Researcher: A phenylalanine stands out on the target's surface, a few residues from a tyrosine and across the site from a hydrophobic helix face. The target is the ascorbate-specific PTS EIIA component from Fusobacterium, and the binder is a 74-residue helical minibinder.

Target: MLEKDIRSKVNIIDSIENWEKAIKLAAKPLLLDNSVTENYVRAMVNNVRKFGAYIVINDTIALAHSRPEDGVMRNCLSLLKINEGVVFDENLGDKVYLIFVLGAVSNRSHIDILLKLMEIIDNHDMVQRLIDATSIATLIEILQEVI

Starting binder: MDEEKKIKYFARPFSFLKVIFGDEEDSEFFKKIKEFLKSKGLDYEQYEDEFKKQKKKLLKKRDEVEEEKEEEEQ

Predicted starting complex, target first:
């Protein structure tokens, strides 16, 4: 089960300079409450450097995560919505508007959380509602329909 | 919306997960994915082919990075 106080884990900004800063900002609430360590944030950034933009799930959503051993203290999830979007792969040019950061303490927890996120991503109407949302309260209401 | 595109997107996070966790046997991993795909009416064989393809690409990139680090430490 993901963190019950999701209100502090959902944020909206207008724009950001690049994907690396976006991942770091999306992870910041999880750093502040000690759900993940600084090493975990570094590991997620290094994964994108190493493997490319494979964390981009569809054209508009990225899912940043790494191994529990890299620094997950408890199961957690955060969402950063970027109104203007951010590019992860300059060759494709597609903008990511929704960045989820996932921390899971075990392989079983990873699979379970990923499958829940896939239910959201497969729901075209729900994704559009998330992208169109203008308040944190609205984002939380939509997420609570699934999580 | 395209089923081929859906399969590609669904394989992406799980192929990545397997690369960072290693190839340890995990029958629950594949059972849960199979059940999810069945609930969406998607073909598991097409998913498995795409998953293996994506995993192979990621492993190749991982091996290339490890080679570069070894050369720098000489």
């Amino acid at each position: 089960m993901l963190e019950k106080d999701i209100r502090s884990k959902v944020n909206i900004i207008d724009s950001i300079e690049n994907w690396e800063k976006a991942i770091k900002l999306a992870a910041k609430p999880l750093l502040l409450d000690n759900s993940v360590t600084e090493n975990y944030v570094r590991a997620m950034v290094n994964n994108v450097r190493k493997f490319g933009a494979y964390i981009v799930i569809n054209d508009t959503i990225a899912l940043a995560h790494s191994r529990p051993e890299d620094g997950v203290m408890r199961n957690c999830l955060s969402l950063l919505k970027i109104n203007e979007g951010v590019v992860f792969d300059e060759n494709l040019g597609d903008k990511v508007y929704l960045i989820f950061v996932l921390g899971a303490v075990s392989n079983r927890s990873h699979i379970d959380i990923l499958l829940k996120l896939m239910e959201i991503i497969d729901n075209h109407d729900m994704v559009q509602r998330l992208i169109d949302a203008t308040s944190i309260a609205t984002l939380i209401e939509i997420l609570q329909e699934v999580i | 919306m395209d089923e081929e595109k859906k399969i590609k997107y669904f394989a992406r996070p799980f192929s990545f997960l397997k690369v960072i966790f290693g190839d340890e046997e995990d029958s629950e991993f594949f059972k849960k994915i199979k059940e999810f795909l069945k609930s969406k009416g998607l073909d598991y064989e097409q998913y498995e082919d795409e998953f293996k393809k994506q995993k192979k690409k990621l492993l190749k990139k991982r091996d290339e990075v490890e080679e570069e680090k070894e050369e720098e430490e000489q």

Modeller: That phenylalanine is the target's F51, and the helix face carries its I111, L114, L115 and M118. All structures and binding effects here are computed estimates, untested by experiment.

Researcher: The first trial is R12F/I20E/F21T/F29W. In binder helix 1, R12 hydrogen-bonds to the target's V56 backbone and touches Y54, I20 meets S66 and R67, and F21 meets R67, P68, N107 and H110. F29, in helix 2, covers target I111. What do you anticipate?

Modeller: A decline in predicted binding, with no reliable pose. Losing a hydrogen bond and greasy contacts together may be responsible, but no single swap can be blamed.

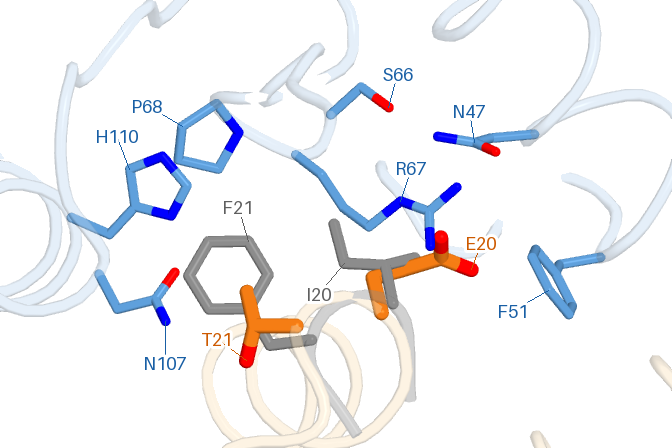
F21T and I20E near target S66, R67, P68, N107 and H110, with old side chains gray, new ones orange and target residues blue. These views use one predicted model apiece and draw its polar contacts as dashes; the discussion ignores those that don't recur across predictions.

Researcher: Binder F16 rests on target N47, F51 and H65, and F36 on L115, M118 and E119. After F16Y/F36Y, is binding up, down or flat?

Modeller: Flat, as modelled. Y16 hydrogen-bonds to target N47 and the H65 backbone, and Y36 to D122 and the M118 backbone. Binder K5 and K6 lose their salt bridges, which may cancel the gain. The start remains the current lead.

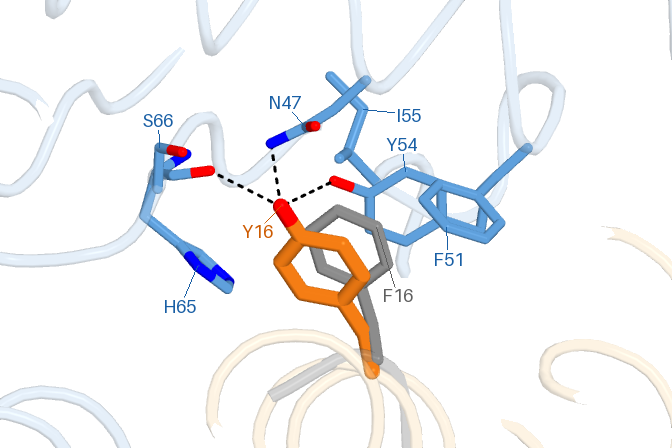
F16Y among target N47, F51, Y54 and H65.

Researcher: Binder P13, within helix 1, touches target I57, L114 and M118, while V65 in helix 3 touches K50. Should we expect P13A/V65F to improve the binder?

Modeller: Yes, improvement is expected, and this becomes the current lead. A13 touches only target M118, F65 spans R49 and K50, and binder F14, F16 and L17 gain contacts. Alanine may relieve the helix of a proline, or the ring may add useful packing; their shares are unknown.

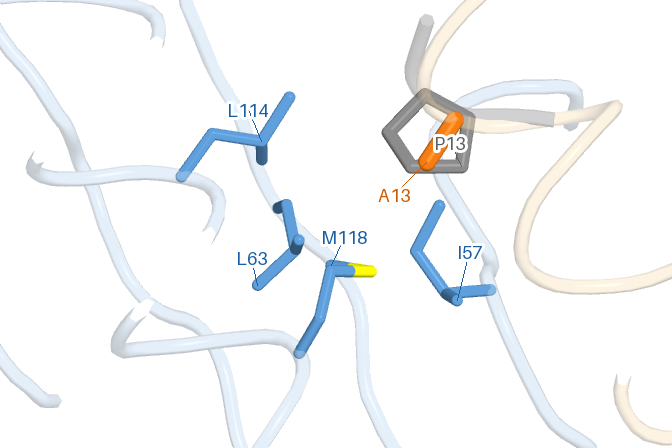
P13A beside target I57, L114 and M118.

Researcher: Binder Q54, in helix 3, just grazes the target's Y54. How does Q54M affect the favourability of binding?

Modeller: It is essentially unaffected in the prediction. Methionine finds no lasting contact, so this position seems peripheral. Glutamine stays.

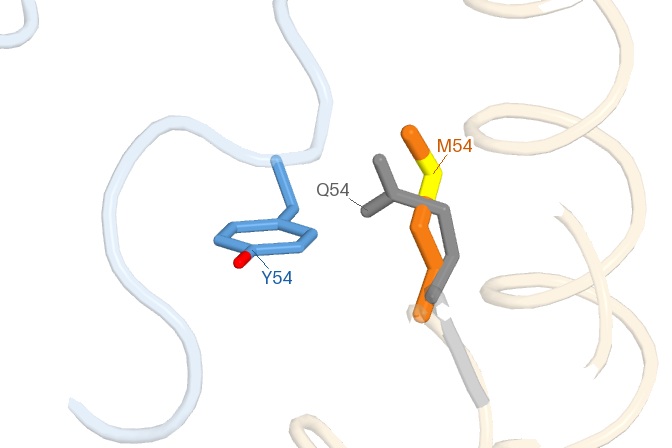
Q54M near target Y54.

Researcher: Binder K6 pairs with target D122, and Y9 lies on I57 and N58. Binder F14 covers target I111, L114, L115 and M118, and L58 meets F51 and Y54. What would you expect from K6E/Y9F/F14R/L58F?

Modeller: Much weaker predicted binding, without a dependable pose. Plausibly, glutamate repels the target's D122 and arginine puts a charge on its hydrophobic face, though neither swap is tested alone.

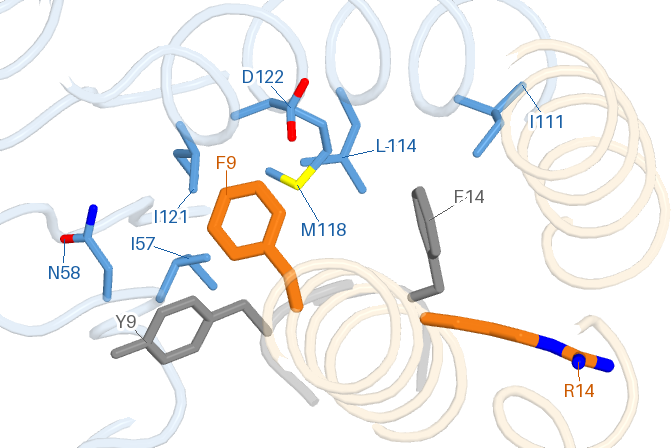
Y9F and F14R, with the variant laid onto the earlier design's pose, near target I57, N58, L114 and M118.

Researcher: In binder helix 2, K32 touches target I111 and pairs with D112, but sits near the positive R108. What do you anticipate for K32D?

Modeller: Essentially no predicted change. Aspartate pairs with target R108 and now sits near the negative D112. With both charges on offer, reversal seems to trade one attraction and repulsion for another. Lysine stays.

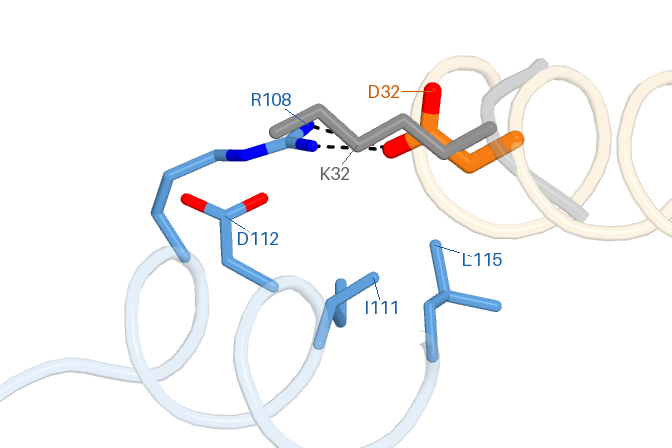
K32D beside target R108, I111 and D112.

Researcher: Binder F36 covers target L115, M118 and E119, and F65 covers R49 and K50. Up, down or flat after F36I/F65E?

Modeller: Down, by prediction. I36 reaches only target L115, and E65 touches K50 without forming a salt bridge. Giving up both broad rings probably costs packing, so the current lead holds.

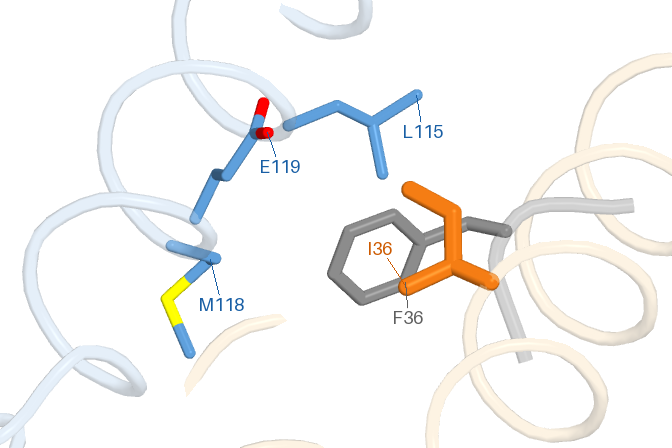
F36I against target L115, M118 and E119.

Researcher: Binder A13 touches just the target's M118. Should we expect A13L to help?

Modeller: No, expect a decline. Leucine reaches target I57, L114 and M118, as proline does, but binder F14 loses I111 and M118, and F36 loses E119. Bulk here may prop the surfaces apart at the neighbours' expense. Alanine stays.

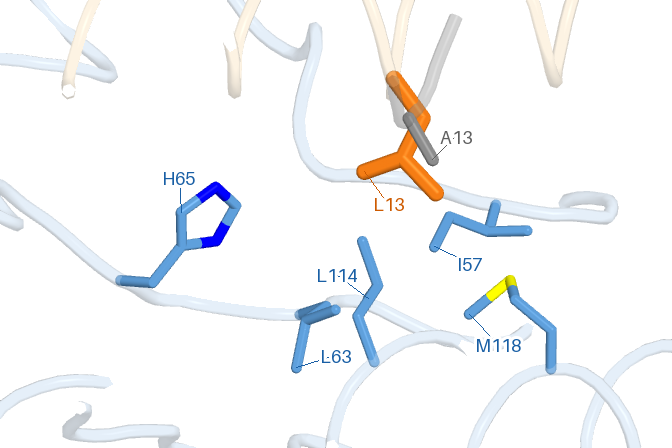
A13L among target I57, L114 and M118.

Researcher: Binder F21, late in helix 1, lies against target R67, P68, N107 and H110. How does F21Q affect the favourability of binding?

Modeller: It goes up in the prediction, giving a new current lead. Glutamine gives up most of the ring's contacts but touches and hydrogen-bonds to target N107. This largely polar edge seems to suit an amide better than a ring.

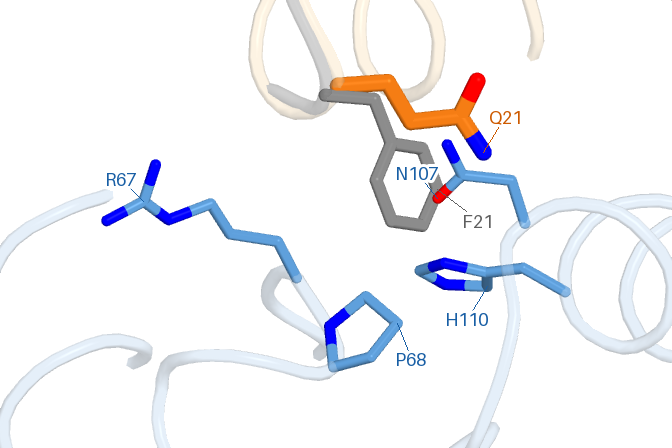
F21Q near target R67, P68, N107 and H110.

Researcher: Binder Y9 rests on target I57 and N58 and hydrogen-bonds to D59. What would you expect from Y9N?

Modeller: Stronger binding, probably, and this is now the current lead. Asparagine keeps the packing and loses the hydrogen bond. Meanwhile, binder R12 gains contact with target I57 and hydrogen bonds to the A53 and Y54 backbone. The smaller residue may let that arginine settle against the loop.

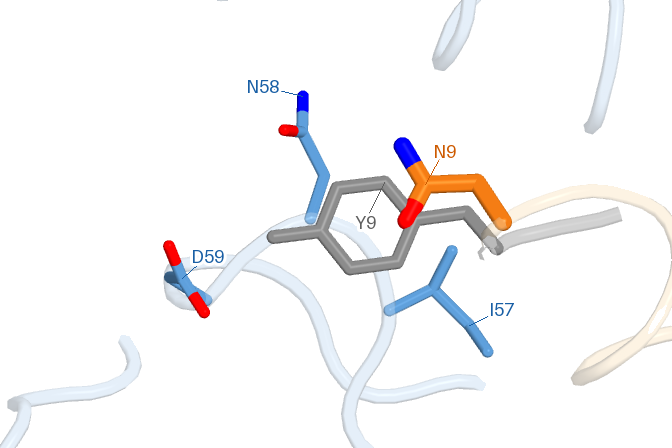
Y9N beside target I57, N58 and D59.

Researcher: Binder E25 sits in a loop with no lasting target contact. What do you anticipate for E25Y?

Modeller: Essentially no change in computed binding. Tyrosine finds no steady partner either, so the ring seems to add nothing. Glutamate stays.

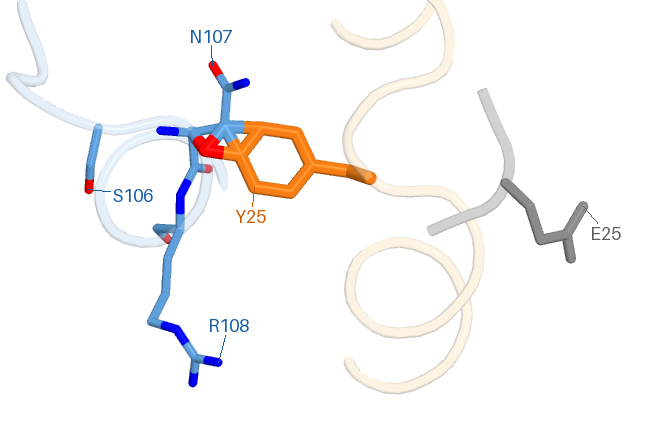
E25Y, with the old binder laid onto the new pose, near target S106, N107 and R108.

Researcher: Binder R62, in helix 3, leans on target K50 and F51. Up, down or flat after R62Q?

Modeller: Flat, as predicted. Glutamine keeps both contacts, although binder K5 loses its salt bridge to target D59. The packing apparently needs no positive charge, and the current lead is unchanged.

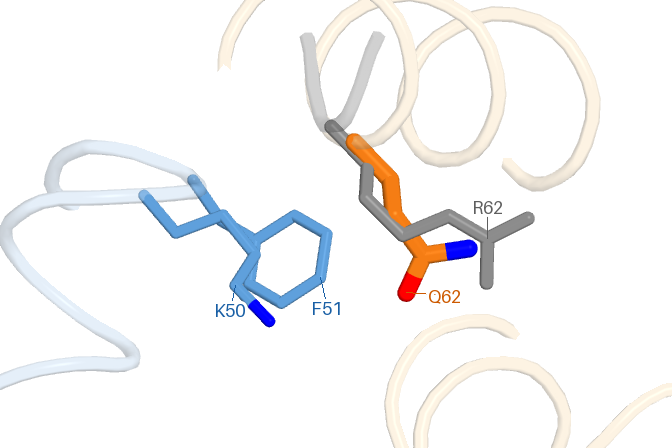
R62Q against target K50 and F51.

Researcher: Now consider F10R/A11G/F14L/R62E. Binder F10 touches target M118 and D122, A11 has no steady partner, F14 covers I111, L114, L115 and M118, and R62 meets K50 and F51. Should we expect improvement?

Modeller: No, expect a large decline. R10 and E62 form salt bridges to target D122 and K50, but L14 loses steady contact with the hydrophobic face, and binder K6 and R12 lose contacts too. Glycine, still without a partner, may loosen the helix. I suspect the missing F14 ring, though it is not isolated.

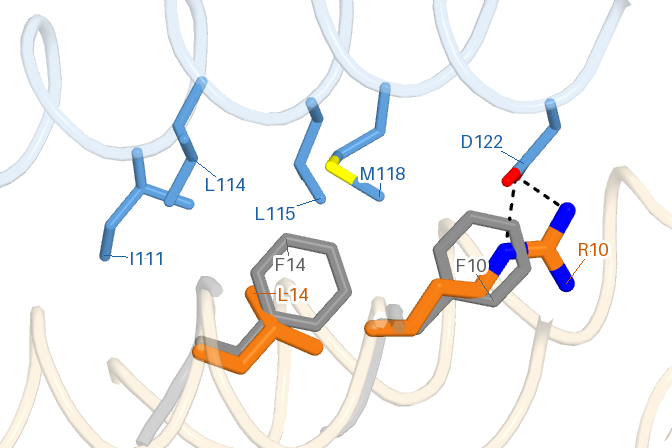
F14L and F10R near target I111, L114, L115, M118 and D122.

Researcher: Binder K6 pairs with target D122, and F10 touches M118 and D122. In binder helix 3, E48 has no steady partner and K61 touches target F51. How does K6R/F10I/E48L/K61I affect the favourability of binding?

Modeller: It goes up as modelled, and this becomes the current lead. R6 keeps the salt bridge, I10 touches target M118, I61 touches F51, and L48 stays clear. Binder M1 and N9 gain contacts with target N58, while A13 shifts from M118 to L114. Isoleucine may suit the F51 ring better than lysine, but the contacts single out no cause.

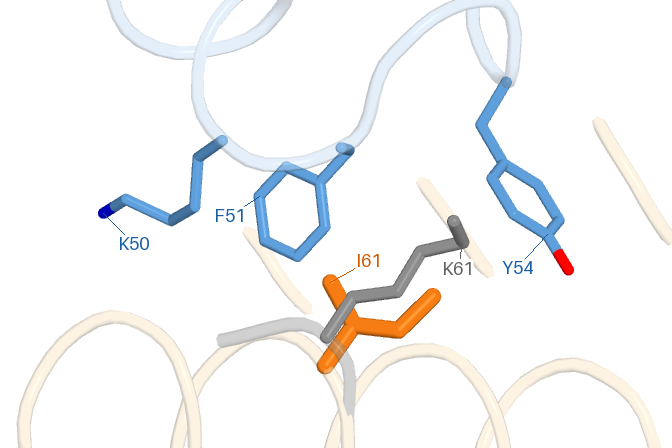
K61I near target K50, F51 and Y54.

Researcher: Binder F16 meets target N47, F51, I55 and H65, and L17 meets H65, H110, I111 and L114. Binder I20 touches target H65 and S66, and L58 touches F51 and Y54. What would you expect from F16L/L17E/I20V/L58M?

Modeller: Weaker binding, likely. L16 loses target N47 and H65, and E17 hydrogen-bonds to H110 but loses H65 and I111. V20 and M58 keep their partners, and V20 adds a backbone hydrogen bond to R67. Thinner packing and a partly buried charge may outweigh the new bonds. The current lead holds.

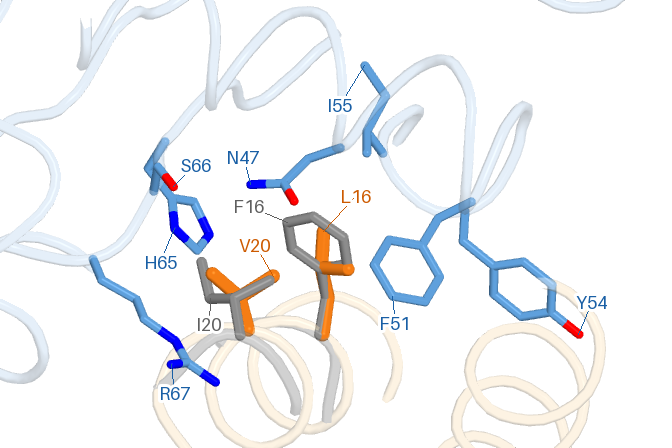
I20V and F16L near target N47, F51, I55, H65, S66 and R67.

Researcher: Binder N9 hydrogen-bonds to the target's N58 backbone, and Q21 to N107 and H110. Binder F16 rests on target N47, F51, I55 and H65, and K40 pairs with E119. What do you anticipate for N9Y/F16Y/Q21F/K40R?

Modeller: A predicted decline. Y9 bonds to target D59 instead, and F21 trades its hydrogen bonds for packing. Y16 exchanges target N47 for Y54, and R40 switches to D122. Undoing two individually favourable swaps is the likeliest cause, and none of these changes is kept.

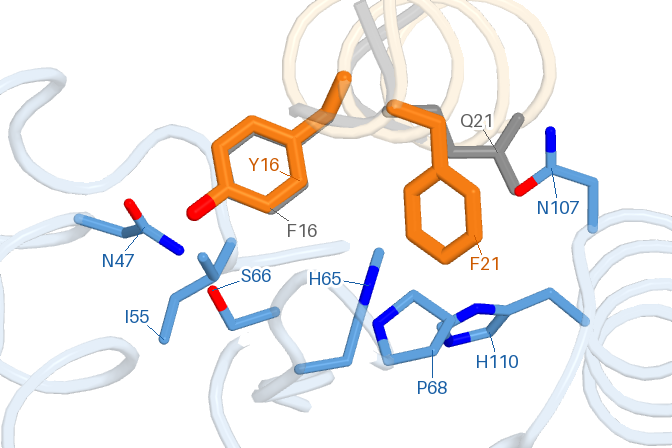
F16Y and Q21F near target N47, I55, H65, P68, N107 and H110.

Researcher: Which design comes out best overall?

Modeller: The one carrying K6R/Y9N/F10I/P13A/F21Q/E48L/K61I/V65F. Its predicted binding is far better than the start's, and its interface is modelled with confidence.

Final binder: MDEEKRIKNIARAFSFLKVIQGDEEDSEFFKKIKEFLKSKGLDYEQYLDEFKKQKKKLLKIRDEFEEEKEEEEQ

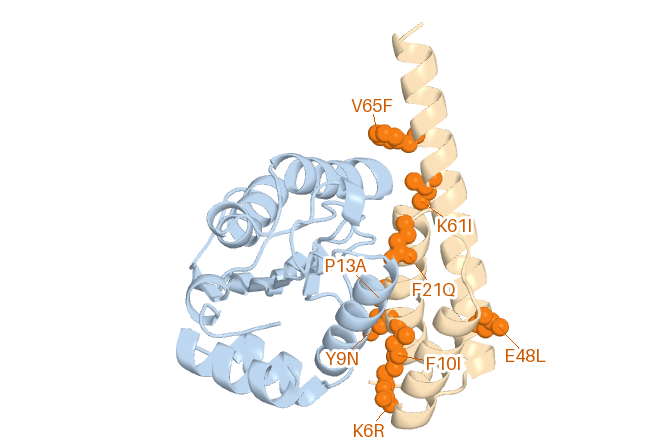
The whole final complex, with the target pale blue, the binder pale orange and side chains that differ from the start as orange spheres.

Researcher: So what does this target want from a binder?

Modeller: The predictions favour hydrophobic cover on two patches. Binder F14, L17, F29 and F36, with I10, cover the target's I111, L114, L115 and M118. Binder F16, V19, L58 and I61 surround target F51, with F65 on neighbouring K50. Rings at binder 14, 16 and 36 look worth keeping, although that evidence comes from combined swaps.

Single swaps favour small alanine over leucine at binder 13, and amides over rings at 9 and 21, facing target N58 and N107. The best design also keeps R12 against the target's loop backbone, and positive residues at binder 5, 6 and 40 opposite target D59, D122 and E119.

The predictions argue against crowding position 13, placing charges on the hydrophobic face, or sacrificing central packing for extra salt bridges. The swaps tried at binder 25, 32, 54 and 62 offer little either way.